Student: What is the starting design, and how does it sit on its target?

The target, an importin subunit alpha-like protein from Oleeae, possibly just one domain: MLYLGGRFLVHEGCIKPLCDLLVSPNKVEIIKCCLAGVENILEVGEAEKNQDIAEDVNVFAQMIGDAGGLQKIKNLQTHDDGNILEKAVKMLETYWQEEDDEQQLSTI

The starting nanobody, numbered sequentially along its chain: QVQLQESGGGLVQPGGSLRLSCAASGDISSILAMGWYRQSPGKQRELVATITRRGFTNHVYSVKGRFTISRENAKNAWYLQMNSLKPEDTGVYYCHALLRDGQRSWGQGTQVTVSS

Predicted complex (target, then binder):
């Protein structure tokens, strides 16, 4: 499926099935395919946000988070496949914020 | 473009603790994520934990609850707190940087030995 600069037809019902497949027990190729699908959805949401100056959120990133996809992408940060790990890190850094970096420091 | 130096390894008894440090120099702003890897004798290097620039962390199952990766922004330093150490944790621990352009940078490693 090719999606370039136009609106990809995204149904809310496709988000959760894609997110549910982003788990370590699945085959690498399944995880890569589903990450690509989630990334395409995120790109559509980002393009729509950027075309509307008044809109300040990527609504699909929010829907993916609500579907449990954010937590699953976080879990992929330690995947054995380096390409999956790299894509997970890049998606987290592009589409979601962690507000308090100081809470990640251990002073214990 | 990024140089990494580990420190804090050593010999410790089972159940003990160590804190590894990784100091980064060079193009720090290019670092997208930092990780700790380890290599046991005769085995391949394996990932232990990651932390992204924005602070998203994850740990592999074998160290969850025992190891904690963290970052100190003011010092451009990253840490791995290792508690409840087991002989299986013995190995060389490497600091690793994933850069924005996909390049990877490695430290030279620090030895951790868990033995009675």
């Amino acid at each position: 499926m090719l999606y370039l600069g136009g609106r990809f037809l995204v149904h809310e019902g496709c988000i959760k099935p894609l997110c549910d497949l982003l788990v370590s027990p699945n085959k690498v190729e399944i995880i890569k395919c589903c990450l690509a699908g989630v990334e395409n959805i995120l790109e559509v949401g980002e393009a729509e946000k950027n075309q509307d100056i008044a809109e300040d959120v990527n609504v699909f990133a929010q829907m993916i988070g609500d579907a449990g996809g954010l937590q699953k992408i976080k879990n992929l940060q330690t995947h054995d496949d380096g390409n999956i790990l790299e894509k997970a890190v890049k998606m987290l850094e592009t589409y979601w914020q962690e507000e308090d970096d100081e809470q990640q420091l251990s002073t214990i | 473009q990024v140089q990494l130096q580990e420190s804090g390894g050593g010999l410790v008894q089972p159940g003990g603790s160590l804190r590894l440090s990784c100091a980064a120099s060079g193009d720090i702003s290019s670092i997208l994520a930092m990780g700790w890897y380890r290599q046991s004798p005769g085995k391949q290097r394996e990932l232990v934990a990651t932390i992204t620039r924005r602070g998203f962390t994850n740990h592999v199952y074998s160290v969850k609850g025992r190891f904690t990766i963290s970052r100190e922004n003011a010092k451009n330093a990253w840490y791995l707190q290792m508690n409840s150490l087991k002989p299986e944790d013995t190995g060389v621990y490497y600091c690793h940087a994933l850069l924005r352009d996909g390049q990877r940078s490695w430290g030279q490693g620090t030895q951790v030995t868990v033995s009675s």

Tutor: The structures and binding effects here all come from computer modelling, not measurement. The nanobody lies mainly against target helices, with CDR2 reaching from target K74 to the loop at W96 and E98. Its CDR1 residues L32 and A33 and CDR3 residue L98 meet target V89, while framework L47 and V60 rest against target T78. Each mutant changes the nanobody and is compared with the template, the best design so far.

Student: What does N58->Y do? This CDR2 asparagine lies against target Q77 and hydrogen-bonds to T78 and the N75 backbone.

Tutor: Predicted stability is about unchanged, so the template stays. The nanobody docks differently, with tyrosine against target V10, G13, I15 and M63 and bonded to the K16 backbone. The comparison therefore says little about tyrosine's fit at the original site.

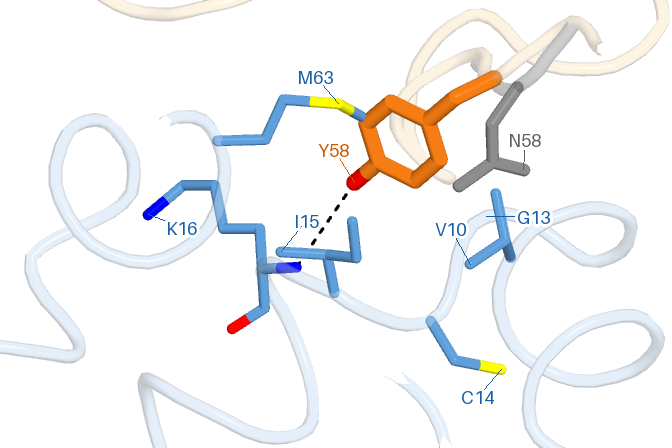
N58->Y near target V10, I15 and K16, with the old binder laid onto the new pose, the old side chain gray, the new orange and target residues blue. These views use one predicted model apiece and draw its polar contacts as dashes; the description keeps to bonds found in a majority of the models.

Student: And T57->S, in CDR2? The threonine's backbone hydrogen-bonds to target Q77.

Tutor: It is predicted to stabilize the complex and becomes the template. Serine keeps that bond, and nanobody T50 gains one to the Q77 backbone. Removing a methyl group may let the strand settle more comfortably.

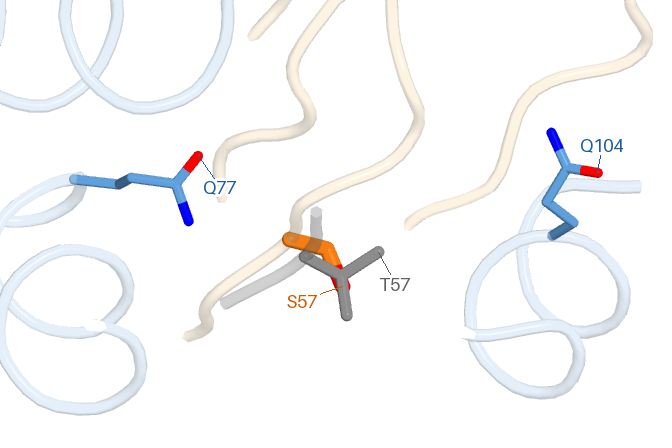
T57->S with target Q77 and Q104.

Student: What about R54->K? This CDR2 arginine makes a salt bridge and backbone hydrogen bonds with target E93, and also bonds to Q97.

Tutor: The complex is predicted to be more stable, so lysine is carried forward. The salt bridge and Q97 bond go, but the backbone bonds with E93 remain, joined by bonds to the target backbone at W96 and E99. Lysine's compact charged tip may suit the loop's carbonyls better than arginine's broad one.

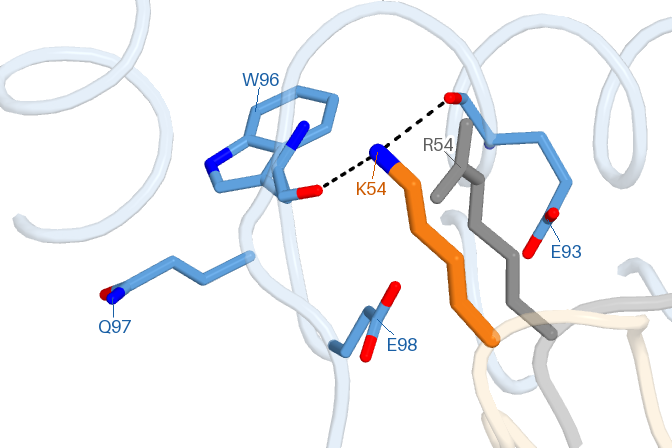
R54->K with target E93, W96, Q97 and E98.

Student: How does F56->I fare? In the template, this CDR2 ring touches target K74, L92, W96, Q97 and E99.

Tutor: It is predicted to destabilize the complex greatly. Isoleucine reaches only K74 and L92, and nanobody T52 loses touch with target V89. A short, branched side chain probably cannot span the surface the ring covers.

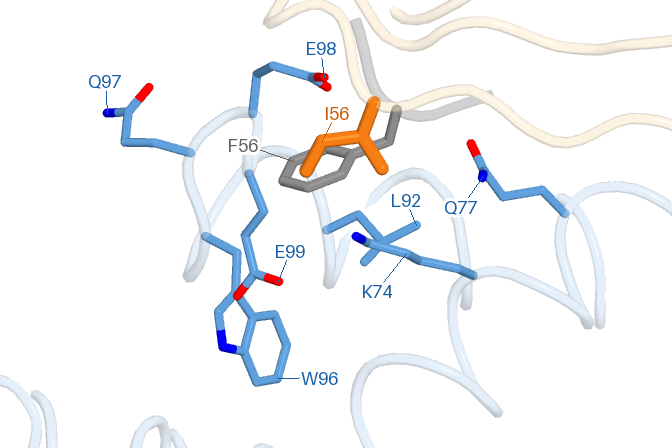
F56->I with target K74, L92, W96 and Q97.

Student: Take T52->K + S57->M, both in CDR2. T52 sits against target V89 and hydrogen-bonds to E93, while S57's backbone bonds to Q77.

Tutor: Strong destabilization is predicted, and no reliable binding arrangement emerges. Two long side chains replace small ones, so crowding is plausible, but neither can be blamed separately.

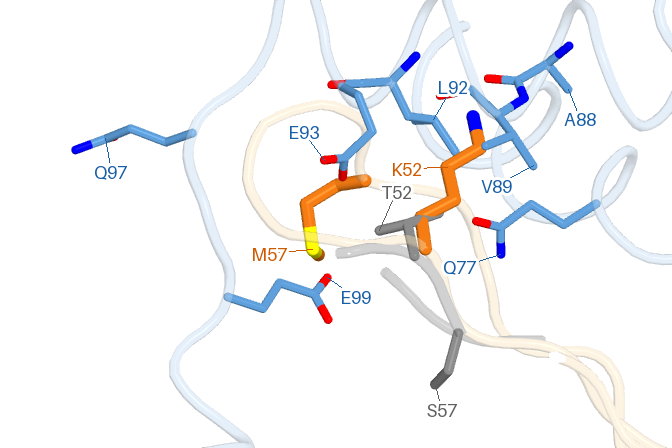
T52->K + S57->M laid onto the template's pose, with target Q77, V89 and E93.

Student: What of I51->P + L98->M? I51, in CDR2, has no consistent target contact, and L98 touches target E86 and V89.

Tutor: The pair is predicted to leave the complex far less stable, with its placement uncertain. Proline lacks a backbone NH and could distort the strand leading into CDR2, though methionine may contribute too.

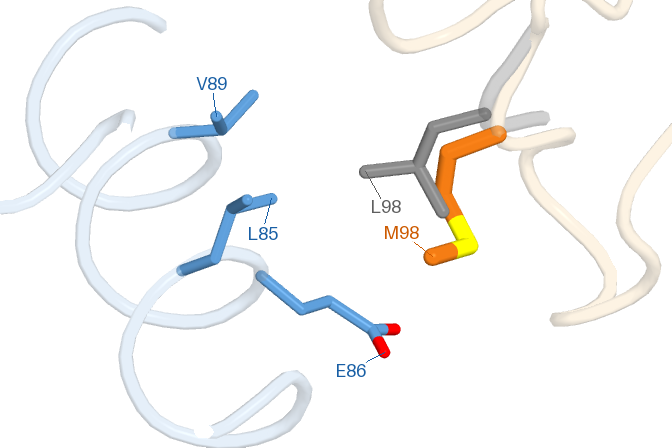
L98->M laid onto the template's pose, with target L85, E86 and V89.

Student: And F56->E, replacing the ring that lies against target K74, L92, W96, Q97 and E99?

Tutor: This is predicted to destabilize the complex severely, leaving no dependable pose. Glutamate might seem a partner for K74, but it would probably put a charge against the nonpolar L92 and W96, near an acidic loop.

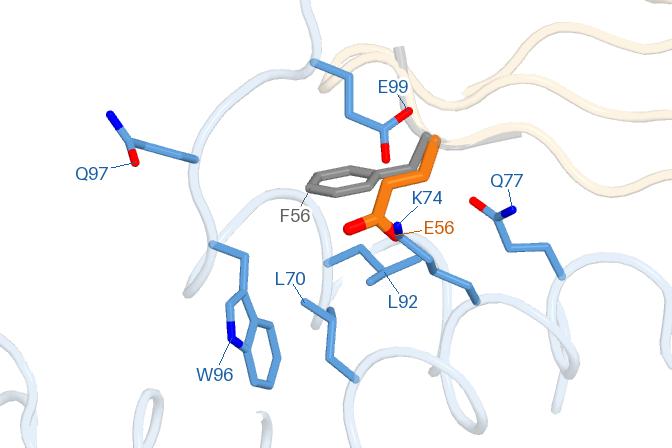
F56->E laid onto the template's pose, with target K74, L92, W96 and E99.

Student: What happens with N58->L? The asparagine touches target K74 and hydrogen-bonds to T78 and the N75 backbone.

Tutor: Predicted stability falls steeply, and the nanobody cannot be placed with confidence. Leucine is similar in size but has no polar tip, which suggests that the amide's hydrogen bonds matter.

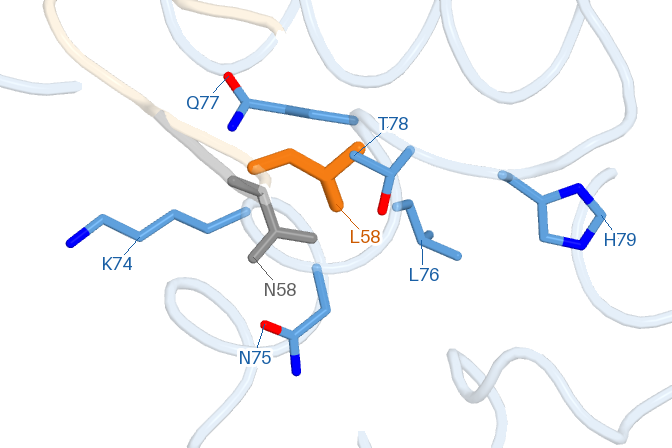
N58->L laid onto the template's pose, with target K74, N75 and T78.

Student: Consider R53->A + G102->S. R53 in CDR2 only grazes target E93, and G102 in CDR3 only grazes E86.

Tutor: Together they are predicted to stabilize the complex, and both enter the template. Alanine still hardly meets E93, while serine hydrogen-bonds to target E86 and K90. A hydroxyl can both donate and accept, which suits that acid and base, but removing the arginine could also help.

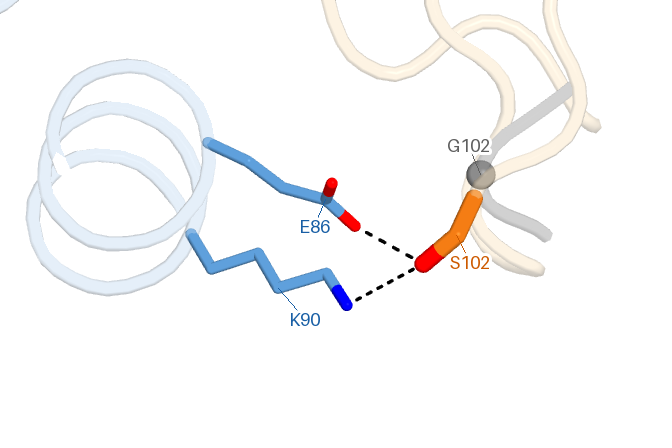
G102->S with target E86 and K90.

Student: How about K54->Y? The lysine lies along target E93 and hydrogen-bonds to it and to the W96 backbone.

Tutor: A large loss of stability is predicted. Tyrosine touches E93 and Q97 and keeps its own backbone bond to E93, but the bonds to the E93 and W96 backbones vanish. A rigid, neutral ring apparently cannot replace the flexible amine.

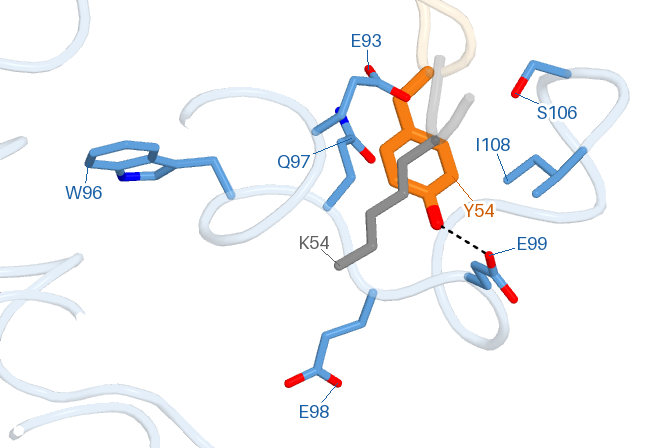
K54->Y with target E93, W96 and Q97.

Student: And K54->R + N58->D? K54 bonds to the target backbone at E93 and W96, and N58 to T78 and the N75 backbone.

Tutor: This mutant is predicted to destabilize the complex. Arginine trades the W96 bond for one to Q97. Aspartate keeps T78 but loses N75, probably because it cannot donate to a carbonyl. Bonds to target Q77 also rearrange, and the cost cannot be divided between the mutations.

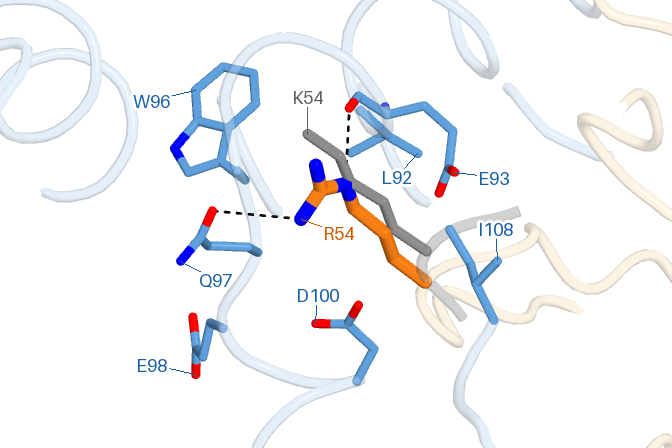
K54->R with target E93, W96 and Q97.

Student: What about A53->S + K54->R? A53 just brushes target E93, while K54 bonds to E93 and the W96 backbone.

Tutor: The prediction is a less stable complex. Serine gains a hydrogen bond to E93, but arginine again misses W96. That fits the earlier preference for lysine, although serine's own effect is unknown.

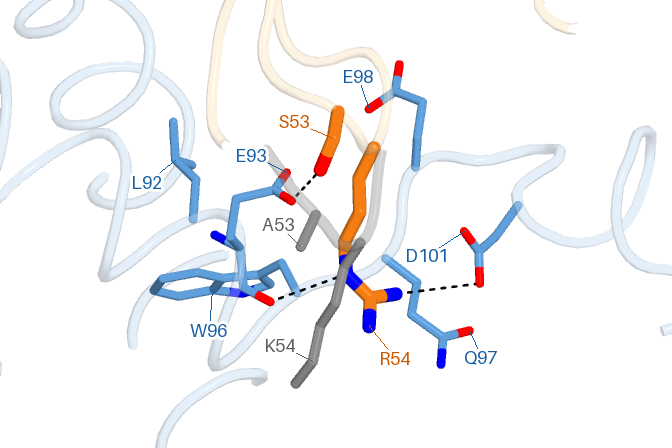
A53->S + K54->R with target E93, W96 and Q97.

Student: What does N58->Y do on the present template, where asparagine still bonds to target T78 and the N75 backbone?

Tutor: Here it is predicted to destabilize the complex sharply. The nanobody shifts, taking tyrosine to target V10, G13, I15 and K16, while nanobody L32 leaves target V89 and E93. The ring seems to displace the binder both times, which may cost more now that the original arrangement has improved.

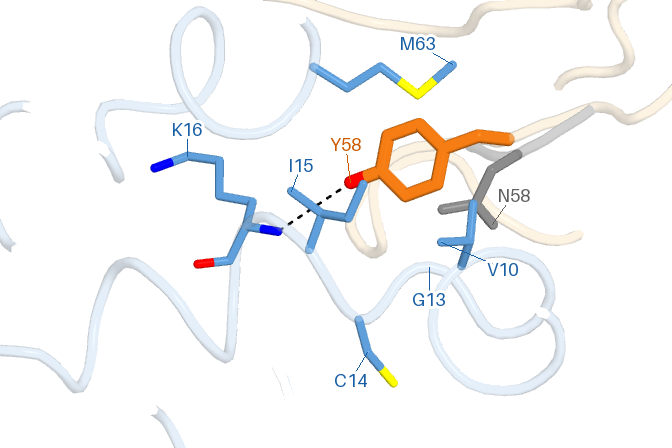
N58->Y with target V10, G13, I15 and K16, the old binder laid onto the new pose.

Student: Take G55->H + S102->H. G55 in CDR2 has no regular target contact, and S102 bonds to target E86 and K90.

Tutor: Much lower stability is predicted. H55 scarcely reaches target E98, and H102 keeps E86 but loses K90. Nanobody T50 and F56 lose bonds to target Q77, and K54 loses its bond to W96. Replacing glycine may strain the CDR2 turn, but either histidine could be responsible.

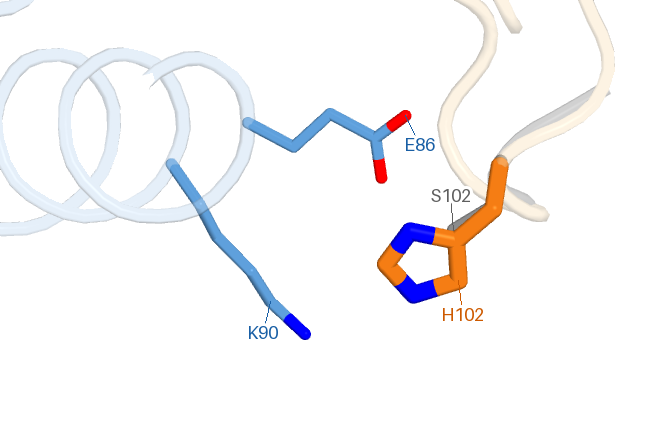
S102->H with target E86 and K90.

Student: And F56->V? The ring now contacts target K74, L92, W96 and E98, and its backbone bonds to Q77.

Tutor: Valine is predicted to destabilize the complex substantially. It keeps the Q77 bond but otherwise reaches only K74, and nanobody K54 loses its bond to target W96. New contacts from neighbouring residues apparently cannot make up for the missing ring.

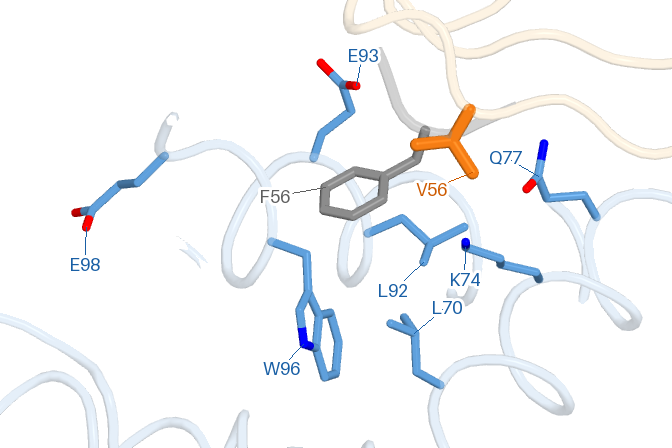
F56->V with target K74, Q77, L92 and W96.

Student: How does F56->L compare, at that same site between target K74, L92, W96 and E98?

Tutor: It too brings a large predicted drop in stability. Leucine keeps K74, L92 and the Q77 bond but misses W96 and E98. Isoleucine, valine and leucine all fail to reach W96, suggesting that the site needs the ring's length and flat face as well as its hydrophobicity.

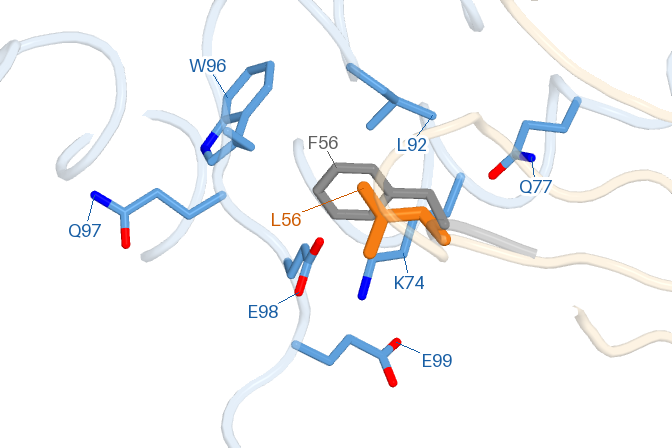
F56->L with target K74, L92, W96 and E98.

Student: What about N58->V, replacing the amide bonded to target T78 and the N75 backbone?

Tutor: The complex is predicted to be far less stable. Valine touches Q77 and T78 but makes neither bond, and nanobody T50 and F56 lose their bonds to target Q77. Asparagine may help align that whole polar network.

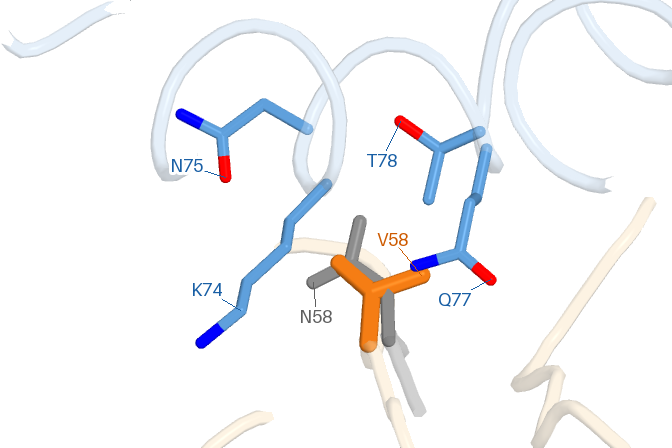
N58->V with target N75, Q77 and T78.

Student: Which design is best overall?

Tutor: The template carrying R53->A + K54 from R54->K, together with T57->S + G102->S. Its interface is confidently modelled, and it is predicted to form a much more stable complex than the starting design.

Its sequence: QVQLQESGGGLVQPGGSLRLSCAASGDISSILAMGWYRQSPGKQRELVATITAKGFSNHVYSVKGRFTISRENAKNAWYLQMNSLKPEDTGVYYCHALLRDSQRSWGQGTQVTVSS

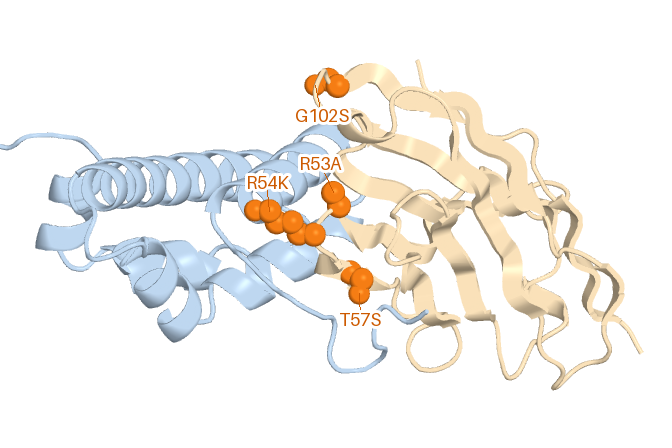
The whole final complex, with the target pale blue, the nanobody pale orange and the side chains that differ from the start as orange spheres.

Student: So what does this target want from a binder?

Tutor: The predictions favor an interface led by CDR2. Position 56 wants phenylalanine's ring across target K74, L92 and W96. Position 58 wants asparagine's small amide for target T78 and the N75 backbone, and position 54 wants lysine for the backbone at E93 and W96. Serine is preferred to threonine at 57, near where nanobody T50 bonds to target Q77. Serine at 102, bridging target E86 and K90, is favored together with alanine at 53. Nanobody L32, A33 and T52 cover target V89, although their individual contributions are untested.

The predictions argue against aliphatic or acidic residues at 56, hydrophobic or bulky ones at 58, and tyrosine or arginine at 54. Paired mutations also suggest caution with proline at 51 and larger side chains at 52, 55, 57 and 102.